The starting design is an antibody Fv, a heavy and a light variable domain, set against a cation transporter from Gammaproteobacteria. The target sequence may cover just one domain of that protein.

Target: MTEITVNGMTCTSCATHVKDALEKIPGVNAAVVSYPESRAQVMADTAVSHNQLLAAIAALGYQGSIRVGEFKDEPKIRDALECAGVHIALIGSGG

Starting design: VH: QVQLVQSGAEVKKPGASVKVSCKASGYNIAYNKMHWVRQAPGQGLEWIGEFVAQFDYTNYNEKFKSKATMTVDTSTNTAYMELSSLRSEDTAVYYCASGMRGLDGMLNYYWGQGTLVTVSS VL: DIQMTQSPSSLSASVGDRVTITCSASSSVSDNYWYQQKPGKAPKLLIYDTDNLASGVPSRFSGSGSGTDYTFTISSLQPEDIATYYCQQSSSYPYTFGQGTKVEIK

This is the structural model for those sequences.
């Protein structure tokens, strides 16, 4: 099990997109992403590198780091529109 | 090979409860996401919820949050779903399903055979 | 909730015909899945991640689309393809299925 701090998410919708991206990685068995906790939990085959997980998060415009302790939250002032905008930009232009 | 085997059909009266089982073989239920889905006779599919036992994670469709309770016994590799306060509109086939994405990127999806729950007076 | 609307609800076609089913989402989704269900059987995954064939699925089945508009195609309908087909999204909770498209042979 790998825990990842995910910064930059602004709503529950963002967390669902991160979960979807992680679960599409070859060898990932399950992913659970929490917006309030800025956390992703990933169950994956040992052949799946941490870099693959972090790259998928970065591709959505968020910052991931392998979690080694307590949450390192920053104040968020983004709204649902920014989250929706990131979602549209990362998963399709035709939204 | 991966197989999901569900408990047999049930007939219940309104107001009763039922507990459906889904025994997994060929993989460890604790490390994979599992879903429950229902299908009323002649109707489409409805997602009830999902869980990941290793994360102590459950997520229910709001429609079923007060109706269904998903549990797991990792020692017997068996998932359960309990439906409470049964009504006639709960008559359906209930399925467990689990997906596994291999290192080749291929998604394999396995479904139980379904459990018919009939609620009638 | 994201509503998935399939079109048509049913169709009848001849062996060898090209069959197209559409699935429209009420808001943008990132991917879509297609299932085949024969009477008395559990659904079977045919297409995952919009356009990938599941293991053992014949190449006459295909999927495409993005955003709100997704398409499922059977390039040459076979007798064993008589079934109901469902699309599904997993981009937003709750996960939702289309209402189904029943495919029959003329």
């Amino acid at each position: 099990m790998t825990e990842i701090t995910v910064n930059g998410m602004t709503c529950t919708s963002c967390a669902t997109h991160v979960k979807d991206a992680l679960e599409k990685i070859p060898g990932v068995n399950a992913a659970v992403v929490s917006y309030p906790e800025s956390r992703a939990q990933v169950m994956a085959d040992t052949a799946v590198s941490h870099n693959q997980l972090l790259a998928a998060i970065a591709a959505l415009g968020y910052q991931g780091s392998i979690r080694v302790g307590e949450f390192k939250d920053e104040p968020k002032i983004r709204d649902a529109l920014e989250c929706a905008g990131v979602h549209i930009a990362l998963i399709g232009s035709g939204g | 090979q991966v197989q999901l085997v569900q408990s047999g059909a049930e007939v219940k009266k309104p107001g009763a409860s039922v507990k459906v089982s889904c025994k997994a073989s060929g993989y460890n239920i604790a490390y994979n996401k599992m879903h429950w889905v229902r299908q009323a006779p002649g109707q489409g599919l409805e997602w009830i919820g999902e869980f990941v036992a290793q994360f102590d994670y459950t997520n229910y469709n709001e429609k079923f949050k007060s109706k269904a309770t998903m549990t797991v016994d990792t020692s017997t590799n068996t998932a359960y779903m309990e439906l409470s306060s049964l009504r006639s509109e709960d008559t359906a086939v209930y399925y467990c399903a689990s997906g596994m994405r291999g290192l080749d990127g291929m998604l394999n999806y396995y479904w139980g055979q379904g459990t018919l729950v009939t609620v009638s007076s | 909730d994201i509503q998935m609307t399939q079109s048509p609800s049913s169709l009848s076609a001849s062996v060898g015909d090209r069959v197209t089913i559409t699935c429209s989402a009420s808001s943008s989704v990132s991917d879509n899945y297609w299932y085949q269900q024969k009477p008395g059987k559990a659904p079977k995954l045919l297409i995952y991640d919009t356009d990938n064939l599941a293991s053992g699925v014949p190449s006459r089945f295909s999927g495409s689309g993005s955003g709100t508009d997704y398409t499922f195609t059977i390039s040459s309908l076979q007798p064993e393809d008589i079934a109901t087909y469902y699309c599904q999204q997993s981009s937003s909770y709750p996960y939702t299925f289309g209402q189904g498209t029943k495919v029959e042979i003329k």

All structures and binding effects here are model predictions, and experiments might show otherwise. Binder residues carry H: (heavy) or L: (light), target residues have no prefix, and numbering runs sequentially along each chain.

The light chain faces a target helix, touching Thr16, Lys19, Asp20 and Lys24. H:Lys33 forms a salt bridge with Glu23, CDR-H3 lies along the loop around Gly27, and CDR-H2 covers a strand surface that includes Ala30, Val32 and Met43. Each mutant is built from, and compared with, the best design so far, called the reference.

## Mutant 1: H:V52I + H:L103F

Compared with the starting design, H:V52I + H:L103F is predicted to reduce affinity sharply. In the reference, H:Val52 rests on Ala30, and H:Leu103 sits against Gly27, Asp45 and Ala47. Both replacements are larger, so crowding is plausible, but the mutant cannot be placed reliably on the target and neither mutation can be singled out.

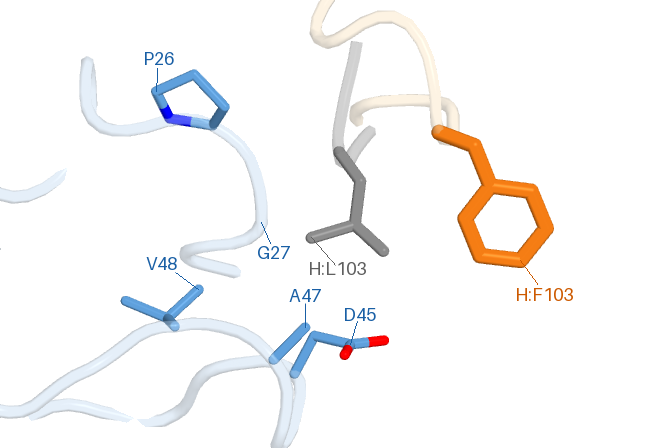
H:L103F laid onto the reference pose near Gly27, Asp45 and Ala47, with the old side chain gray, the new one orange and target residues blue. Here and below, any dashes link polar atoms that lie close in one sampled model; the text counts only contacts that most of the models share.

## Mutant 2: H:Y31N + H:M100Y

The prediction flags H:Y31N + H:M100Y for a possible affinity gain. H:Asn31 keeps the tyrosine's contact with Met43 using a smaller side chain. H:Met100 has no stable contact, whereas H:Tyr100 grazes Asn29. Elsewhere, Asp20 loses its hydrogen bond from L:Ser30 but is also relieved of the nearby negative charge of L:Asp31. These small shifts offer no single clear cause. Both mutations join the reference.

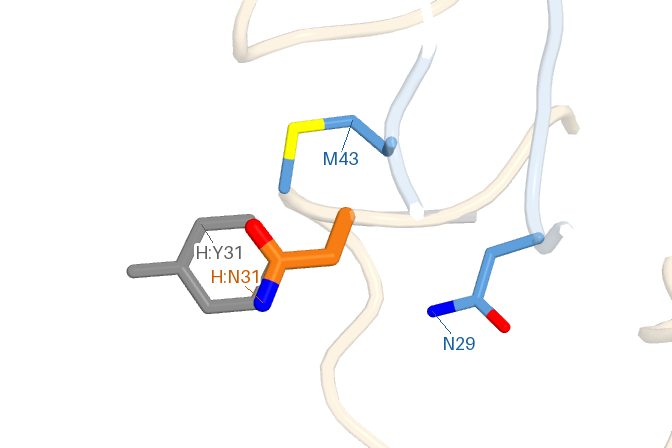
H:Y31N beside Asn29 and Met43.

## Mutant 3: L:S90D + L:Y95W

Should the binder carry L:S90D + L:Y95W, its affinity is expected to fall. Lys19 loses hydrogen bonds from the L:Ser90 backbone and from L:Tyr95, and the tryptophan finds no lasting contact. L:Asp90 also puts a negative charge near Asp20. Lost bonds and added repulsion could each contribute, and the reference stands.

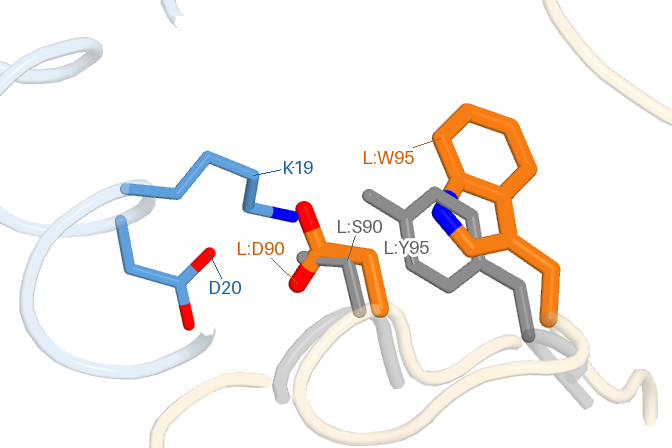
L:S90D + L:Y95W with Lys19 and Asp20.

## Mutant 4: H:F55L + L:S30R

H:F55L + L:S30R is predicted to enhance affinity over the reference. H:Leu55 gives up Val42 but still covers Met1, Val32, Gln41 and Met43. Where L:Ser30 only brushes the helix, L:Arg30 hydrogen-bonds to the backbone and side chain of Thr16, lies against His17 and forms a salt bridge with Asp20. L:Ser91 and L:Tyr93 also engage Thr16. Arginine's reach and positive charge look well suited here, though its effect is not isolated. Both mutations are kept.

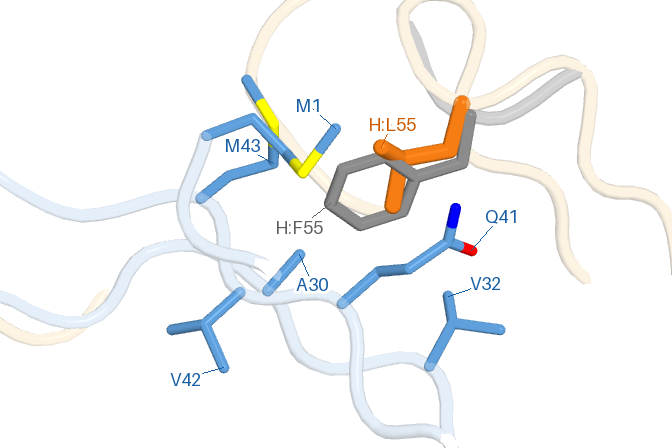
H:F55L among Met1, Val32, Gln41 and Met43.

## Mutant 5: H:Q54F + L:D49W

H:Q54F + L:D49W is flagged for a large predicted loss of affinity. H:Phe54 keeps the glutamine's contact with Met43 and adds Met1, while L:Trp49 lies against Lys24 as the aspartate does. H:Arg101 moves a hydrogen bond from the Glu23 backbone to that of Lys24 and loses its backbone bond to Val28. The contacts do not readily explain so large a drop. The pair is discarded.

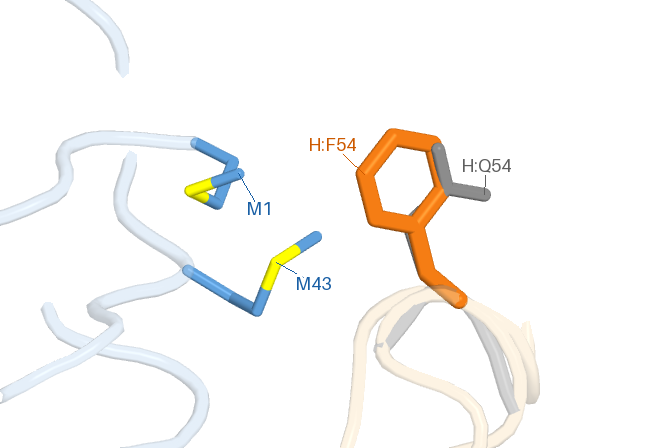
H:Q54F next to Met1 and Met43.

## Mutant 6: L:D49W + L:S90P

If the binder takes on L:D49W + L:S90P, its modelled affinity falls. The tryptophan touches Glu23 as well as Lys24, but L:Pro90 lacks the serine's backbone hydrogen bond to Lys19. CDR-H3 also loses contacts at Gly27 and Val28. Proline restricts the backbone and may distort CDR-L3, although either mutation could be responsible. The reference is unchanged.

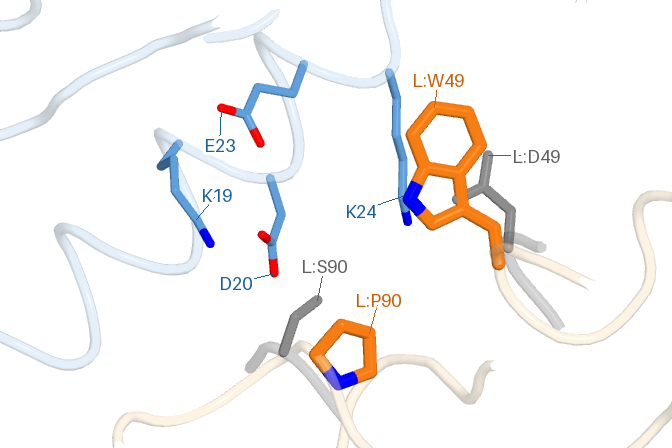
L:D49W + L:S90P along Lys19, Asp20, Glu23 and Lys24.

## Mutant 7: H:M106Q + L:D51S

Relative to the reference, H:M106Q + L:D51S is predicted to roughly preserve affinity. Neither position holds a lasting contact with the target before or after, which probably explains why changes in polarity and charge matter so little. The mutations are not carried forward.

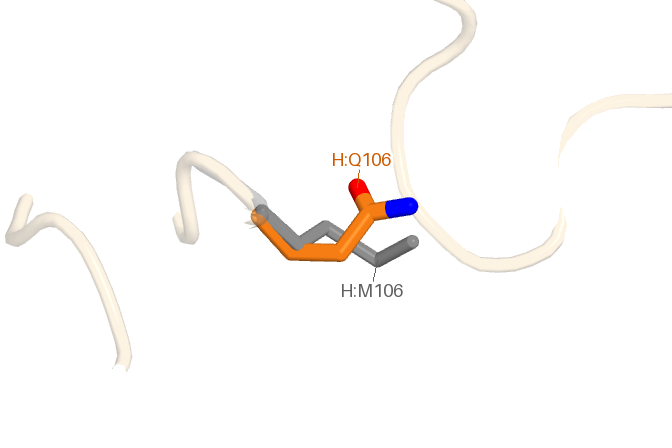
H:M106Q, with no target residue near enough to be drawn.

## Mutant 8: H:L55I + H:Y57D

The prediction for H:L55I + H:Y57D flags a possible steep loss of affinity. Isoleucine, which branches closer to the backbone than leucine, holds Val32 and Gln41 but loses Met1 and Met43. H:Asp57 still meets Val32, offering that nonpolar side chain a charge in place of an aromatic ring. The binder also shifts and sheds contacts elsewhere. A poorer match to the strand surface seems likely, and neither mutation is kept.

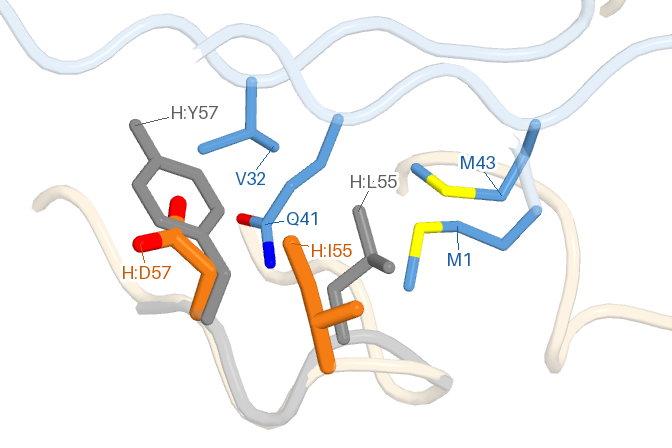
H:L55I + H:Y57D with Met1, Val32, Gln41 and Met43.

## Mutant 9: H:N32H + H:N108K + L:D49W

Should the binder carry H:N32H + H:N108K + L:D49W, its affinity is expected to rise. H:His32 stays against Asn29, L:Trp49 stays against Lys24, and neither residue at H:108 engages the target. H:Arg101 again trades its bonds to Glu23 and Val28 for the Lys24 backbone. The new rings may offer broader packing surfaces, but the contacts leave the gain largely unexplained.

All three mutations enter the reference. Since L:Trp49 is acceptable here, suspicion in mutants 5 and 6 moves toward its partners, H:Q54F and L:S90P.

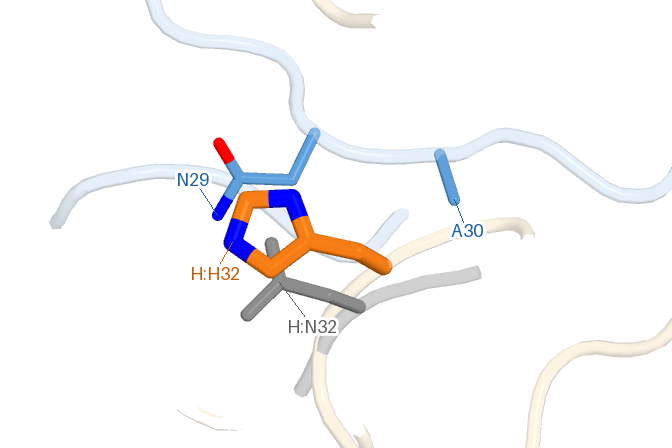
H:N32H beside Asn29 and Ala30.

## Mutant 10: H:H32F + H:Q54L + L:R30S

H:H32F + H:Q54L + L:R30S is predicted to reduce affinity from the new reference. H:Phe32 and H:Leu54 retain the contacts with Asn29 and Met43, respectively. L:Ser30 hydrogen-bonds to His17, but the arginine's bonds to Thr16 and salt bridge with Asp20 disappear. This mirrors mutant 4 and supports a role for L:Arg30, which stays in the reference.

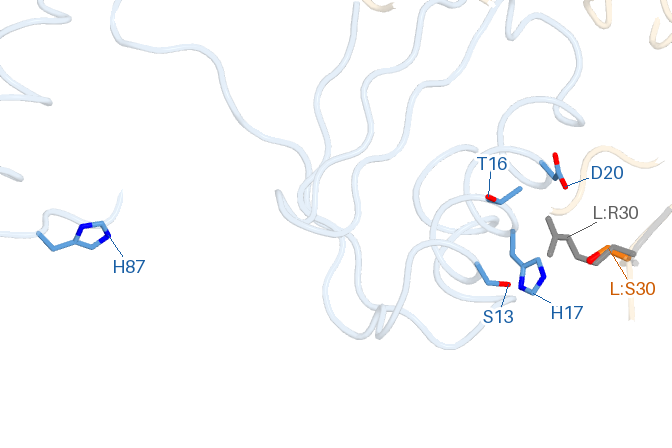
L:R30S facing Thr16, His17 and Asp20.

## Mutant 11: H:L103Y + L:S90R

H:L103Y + L:S90R raises a flag for a large computed affinity loss. H:Tyr103 gives up the leucine's hold on Gly27, Asp45 and Ala47, and the backbone bonds from H:Arg101 and H:Gly102 to Gly27 go too. L:Arg90 gains a backbone hydrogen bond to Lys19, which the serine now only skims. The tyrosine may be too bulky to keep CDR-H3 seated. The mutant is set aside.

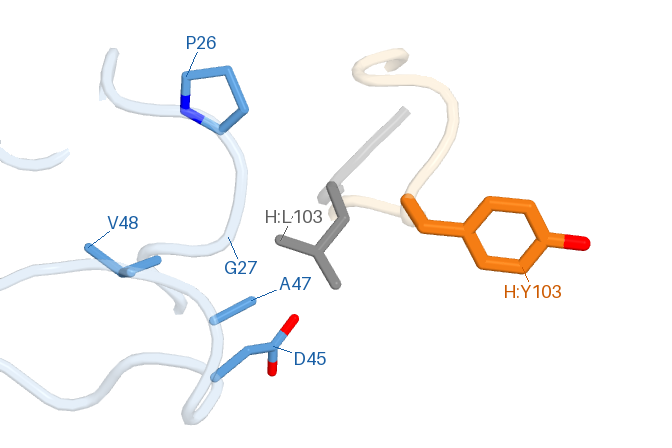
H:L103Y near Gly27, Asp45 and Ala47.

## Mutant 12: H:R101Y + H:L103D + L:S90T

With H:R101Y + H:L103D + L:S90T, the binder's affinity is expected to fall steeply. H:Tyr101 lies along Ile25 to Val28 and bonds to the Glu23 backbone, but lacks the arginine's bonds to Lys24 and Gly27. H:Asp103 leaves the leucine's site, perhaps repelled by Asp45, and H:Gly102 lets go of Gly27. A backbone bond from L:Thr90 to Lys19 apparently cannot compensate, so the reference holds.

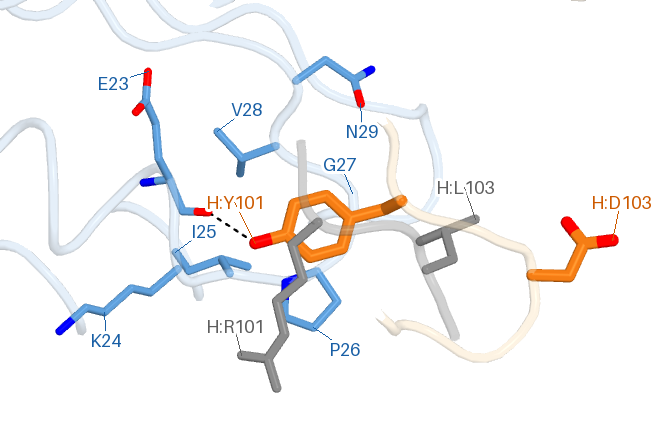
H:R101Y + H:L103D along the stretch from Glu23 to Asn29.

## Mutant 13: H:R101Y + L:S90W

Compared with the reference, H:R101Y + L:S90W is predicted to lower affinity. H:Tyr101 keeps the backbone bond to Gly27 but merely leans on Lys24, without the arginine's hydrogen bond. The salt bridge between L:Asp31 and Lys24 is lost too. L:Trp90, like serine, only grazes Lys19 and Asp20. This mutant is also dropped, though its milder loss suggests that H:L103D adds to the damage in mutant 12.

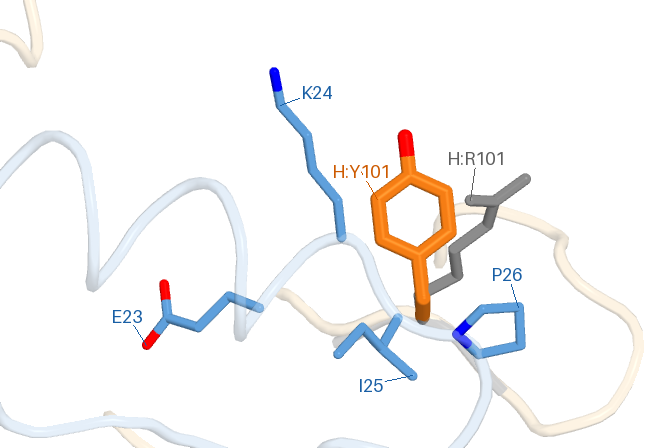
H:R101Y beside Glu23, Lys24, Ile25 and Pro26.

## Mutant 14: H:L103G + L:Y93A

The flag on H:L103G + L:Y93A is a major predicted loss of affinity. Glycine has no side chain to fill the leucine's site, and L:Ala93 loses the tyrosine's contact with Thr16. The CDR-H3 backbone bonds to Gly27 vanish again, suggesting that H:Leu103 holds its neighbors in position. Neither mutation is adopted.

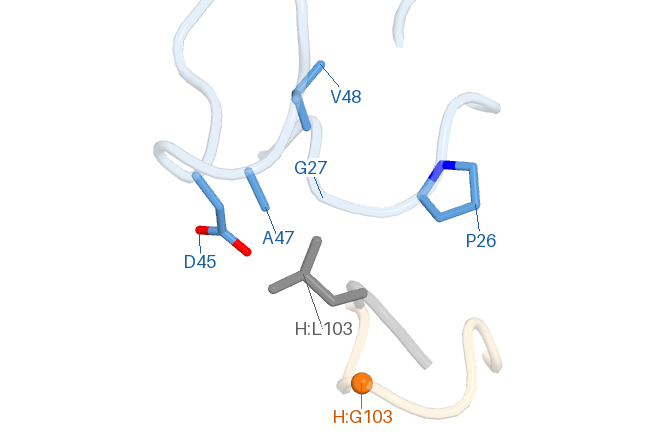
H:L103G with Gly27, Asp45 and Ala47.

## Mutant 15: H:K33N + L:W49H

Should the binder carry H:K33N + L:W49H, its affinity is predicted to drop sharply. In the reference, H:Lys33 pairs with Glu23 and hydrogen-bonds to the Ala31 backbone, while L:Trp49 rests on Lys24. A short, neutral asparagine cannot supply that salt bridge. This is a plausible cause, but the mutant yields no trustworthy bound structure to check it against. The reference stays.

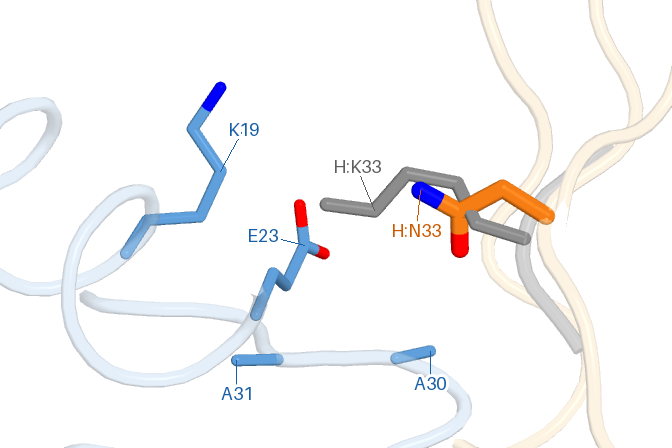
H:K33N laid onto the reference pose near Lys19, Glu23 and Ala31.

## Mutant 16: H:H32N + H:Y100N

H:H32N + H:Y100N is predicted to reduce affinity greatly. H:His32 and H:Tyr100 both press against Asn29 in the reference, whereas the smaller asparagines scarcely reach it. H:Val52 also loses Ala30. The rings seem to provide useful packing around Asn29, though their shares cannot be separated, and both are retained.

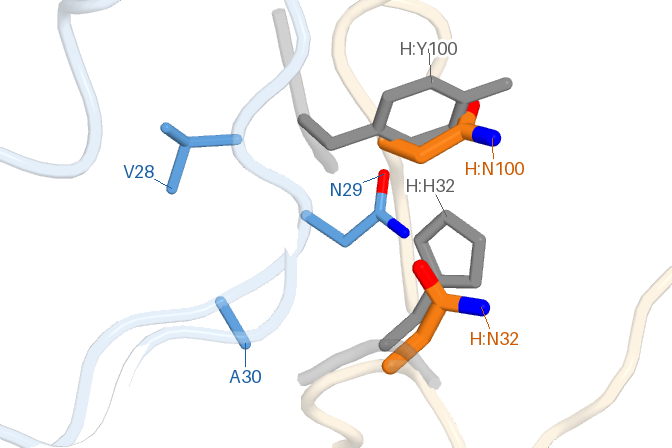
H:H32N + H:Y100N around Val28, Asn29 and Ala30.

## Mutant 17: H:H32Q + H:V52F + H:L103V

The prediction flags H:H32Q + H:V52F + H:L103V for a possible severe affinity loss. The mutations alter the residues facing Asn29, the Ala30 and Val32 patch, and the site beside Gly27. No dependable pose emerges, so the new contacts are unknown. As in mutant 1, H:52 grows while H:Leu103 is replaced, and either could spoil the fit. The mutant is discarded.

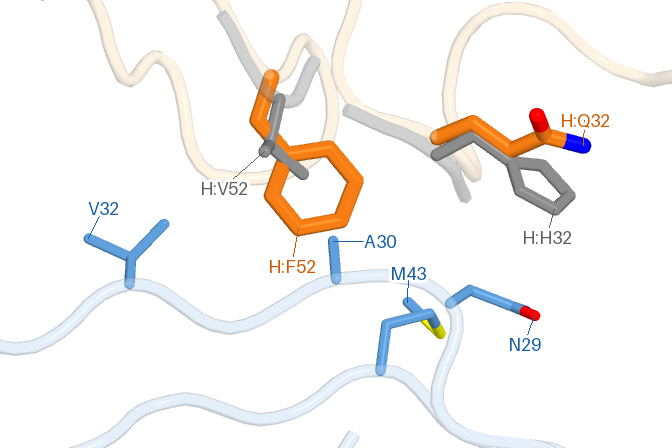
H:V52F + H:H32Q with Asn29, Ala30, Val32 and Met43.

## The resulting design

The best design overall is mutant 9, predicted to bind far better than the start. It carries H:Y31N + H:N32H + H:F55L + H:M100Y + H:N108K + L:S30R + L:D49W.

Final design: VH: QVQLVQSGAEVKKPGASVKVSCKASGYNIANHKMHWVRQAPGQGLEWIGEFVAQLDYTNYNEKFKSKATMTVDTSTNTAYMELSSLRSEDTAVYYCASGYRGLDGMLKYYWGQGTLVTVSS VL: DIQMTQSPSSLSASVGDRVTITCSASSSVRDNYWYQQKPGKAPKLLIYWTDNLASGVPSRFSGSGSGTDYTFTISSLQPEDIATYYCQQSSSYPYTFGQGTKVEIK

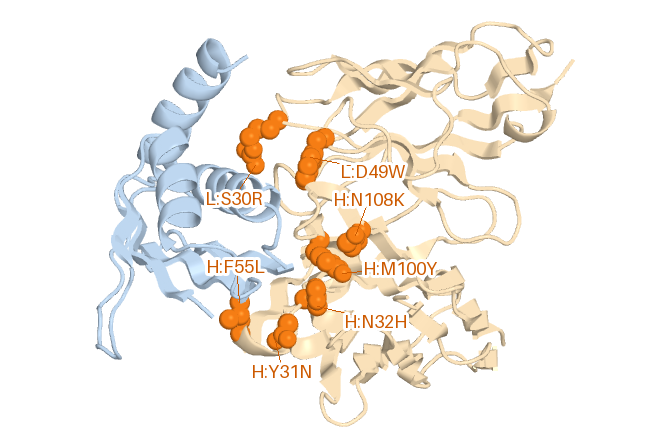
The final complex, with the target pale blue, the binder pale orange and side chains that differ from the start as orange spheres.

## What this target wants

Because the mutations come in groups, preferences at single positions are inferences. Along the helix, the predictions favor complementary charges: L:Arg30 for Asp20, H:Lys33 for Glu23 and L:Asp31 for Lys24. L:Tyr93 and L:Tyr95 add contacts with Thr16 and Lys19, and tryptophan is acceptable at L:49.

At the Gly27 loop, they favor a medium-sized hydrophobic side chain, H:Leu103, alongside backbone hydrogen bonds from H:Arg101 and H:Gly102. On the strands, they favor the rings of H:His32 and H:Tyr100 around Asn29, a compact H:Val52 over Ala30, and H:Leu55 and H:Tyr57 over Val32, with H:Gln54 beside Met43.

The clearest change to avoid is replacing H:Leu103, since every mutant that does so is predicted to bind far worse, whether the substitute is larger, smaller or charged. The predictions also disfavor mutants that remove the positive charges at L:30, H:33 or H:101, enlarge H:52, make H:54 hydrophobic, or put aspartate against Val32 or near Asp20. No mutant that replaces L:Ser90 improves on its reference, so serine remains the favored choice there.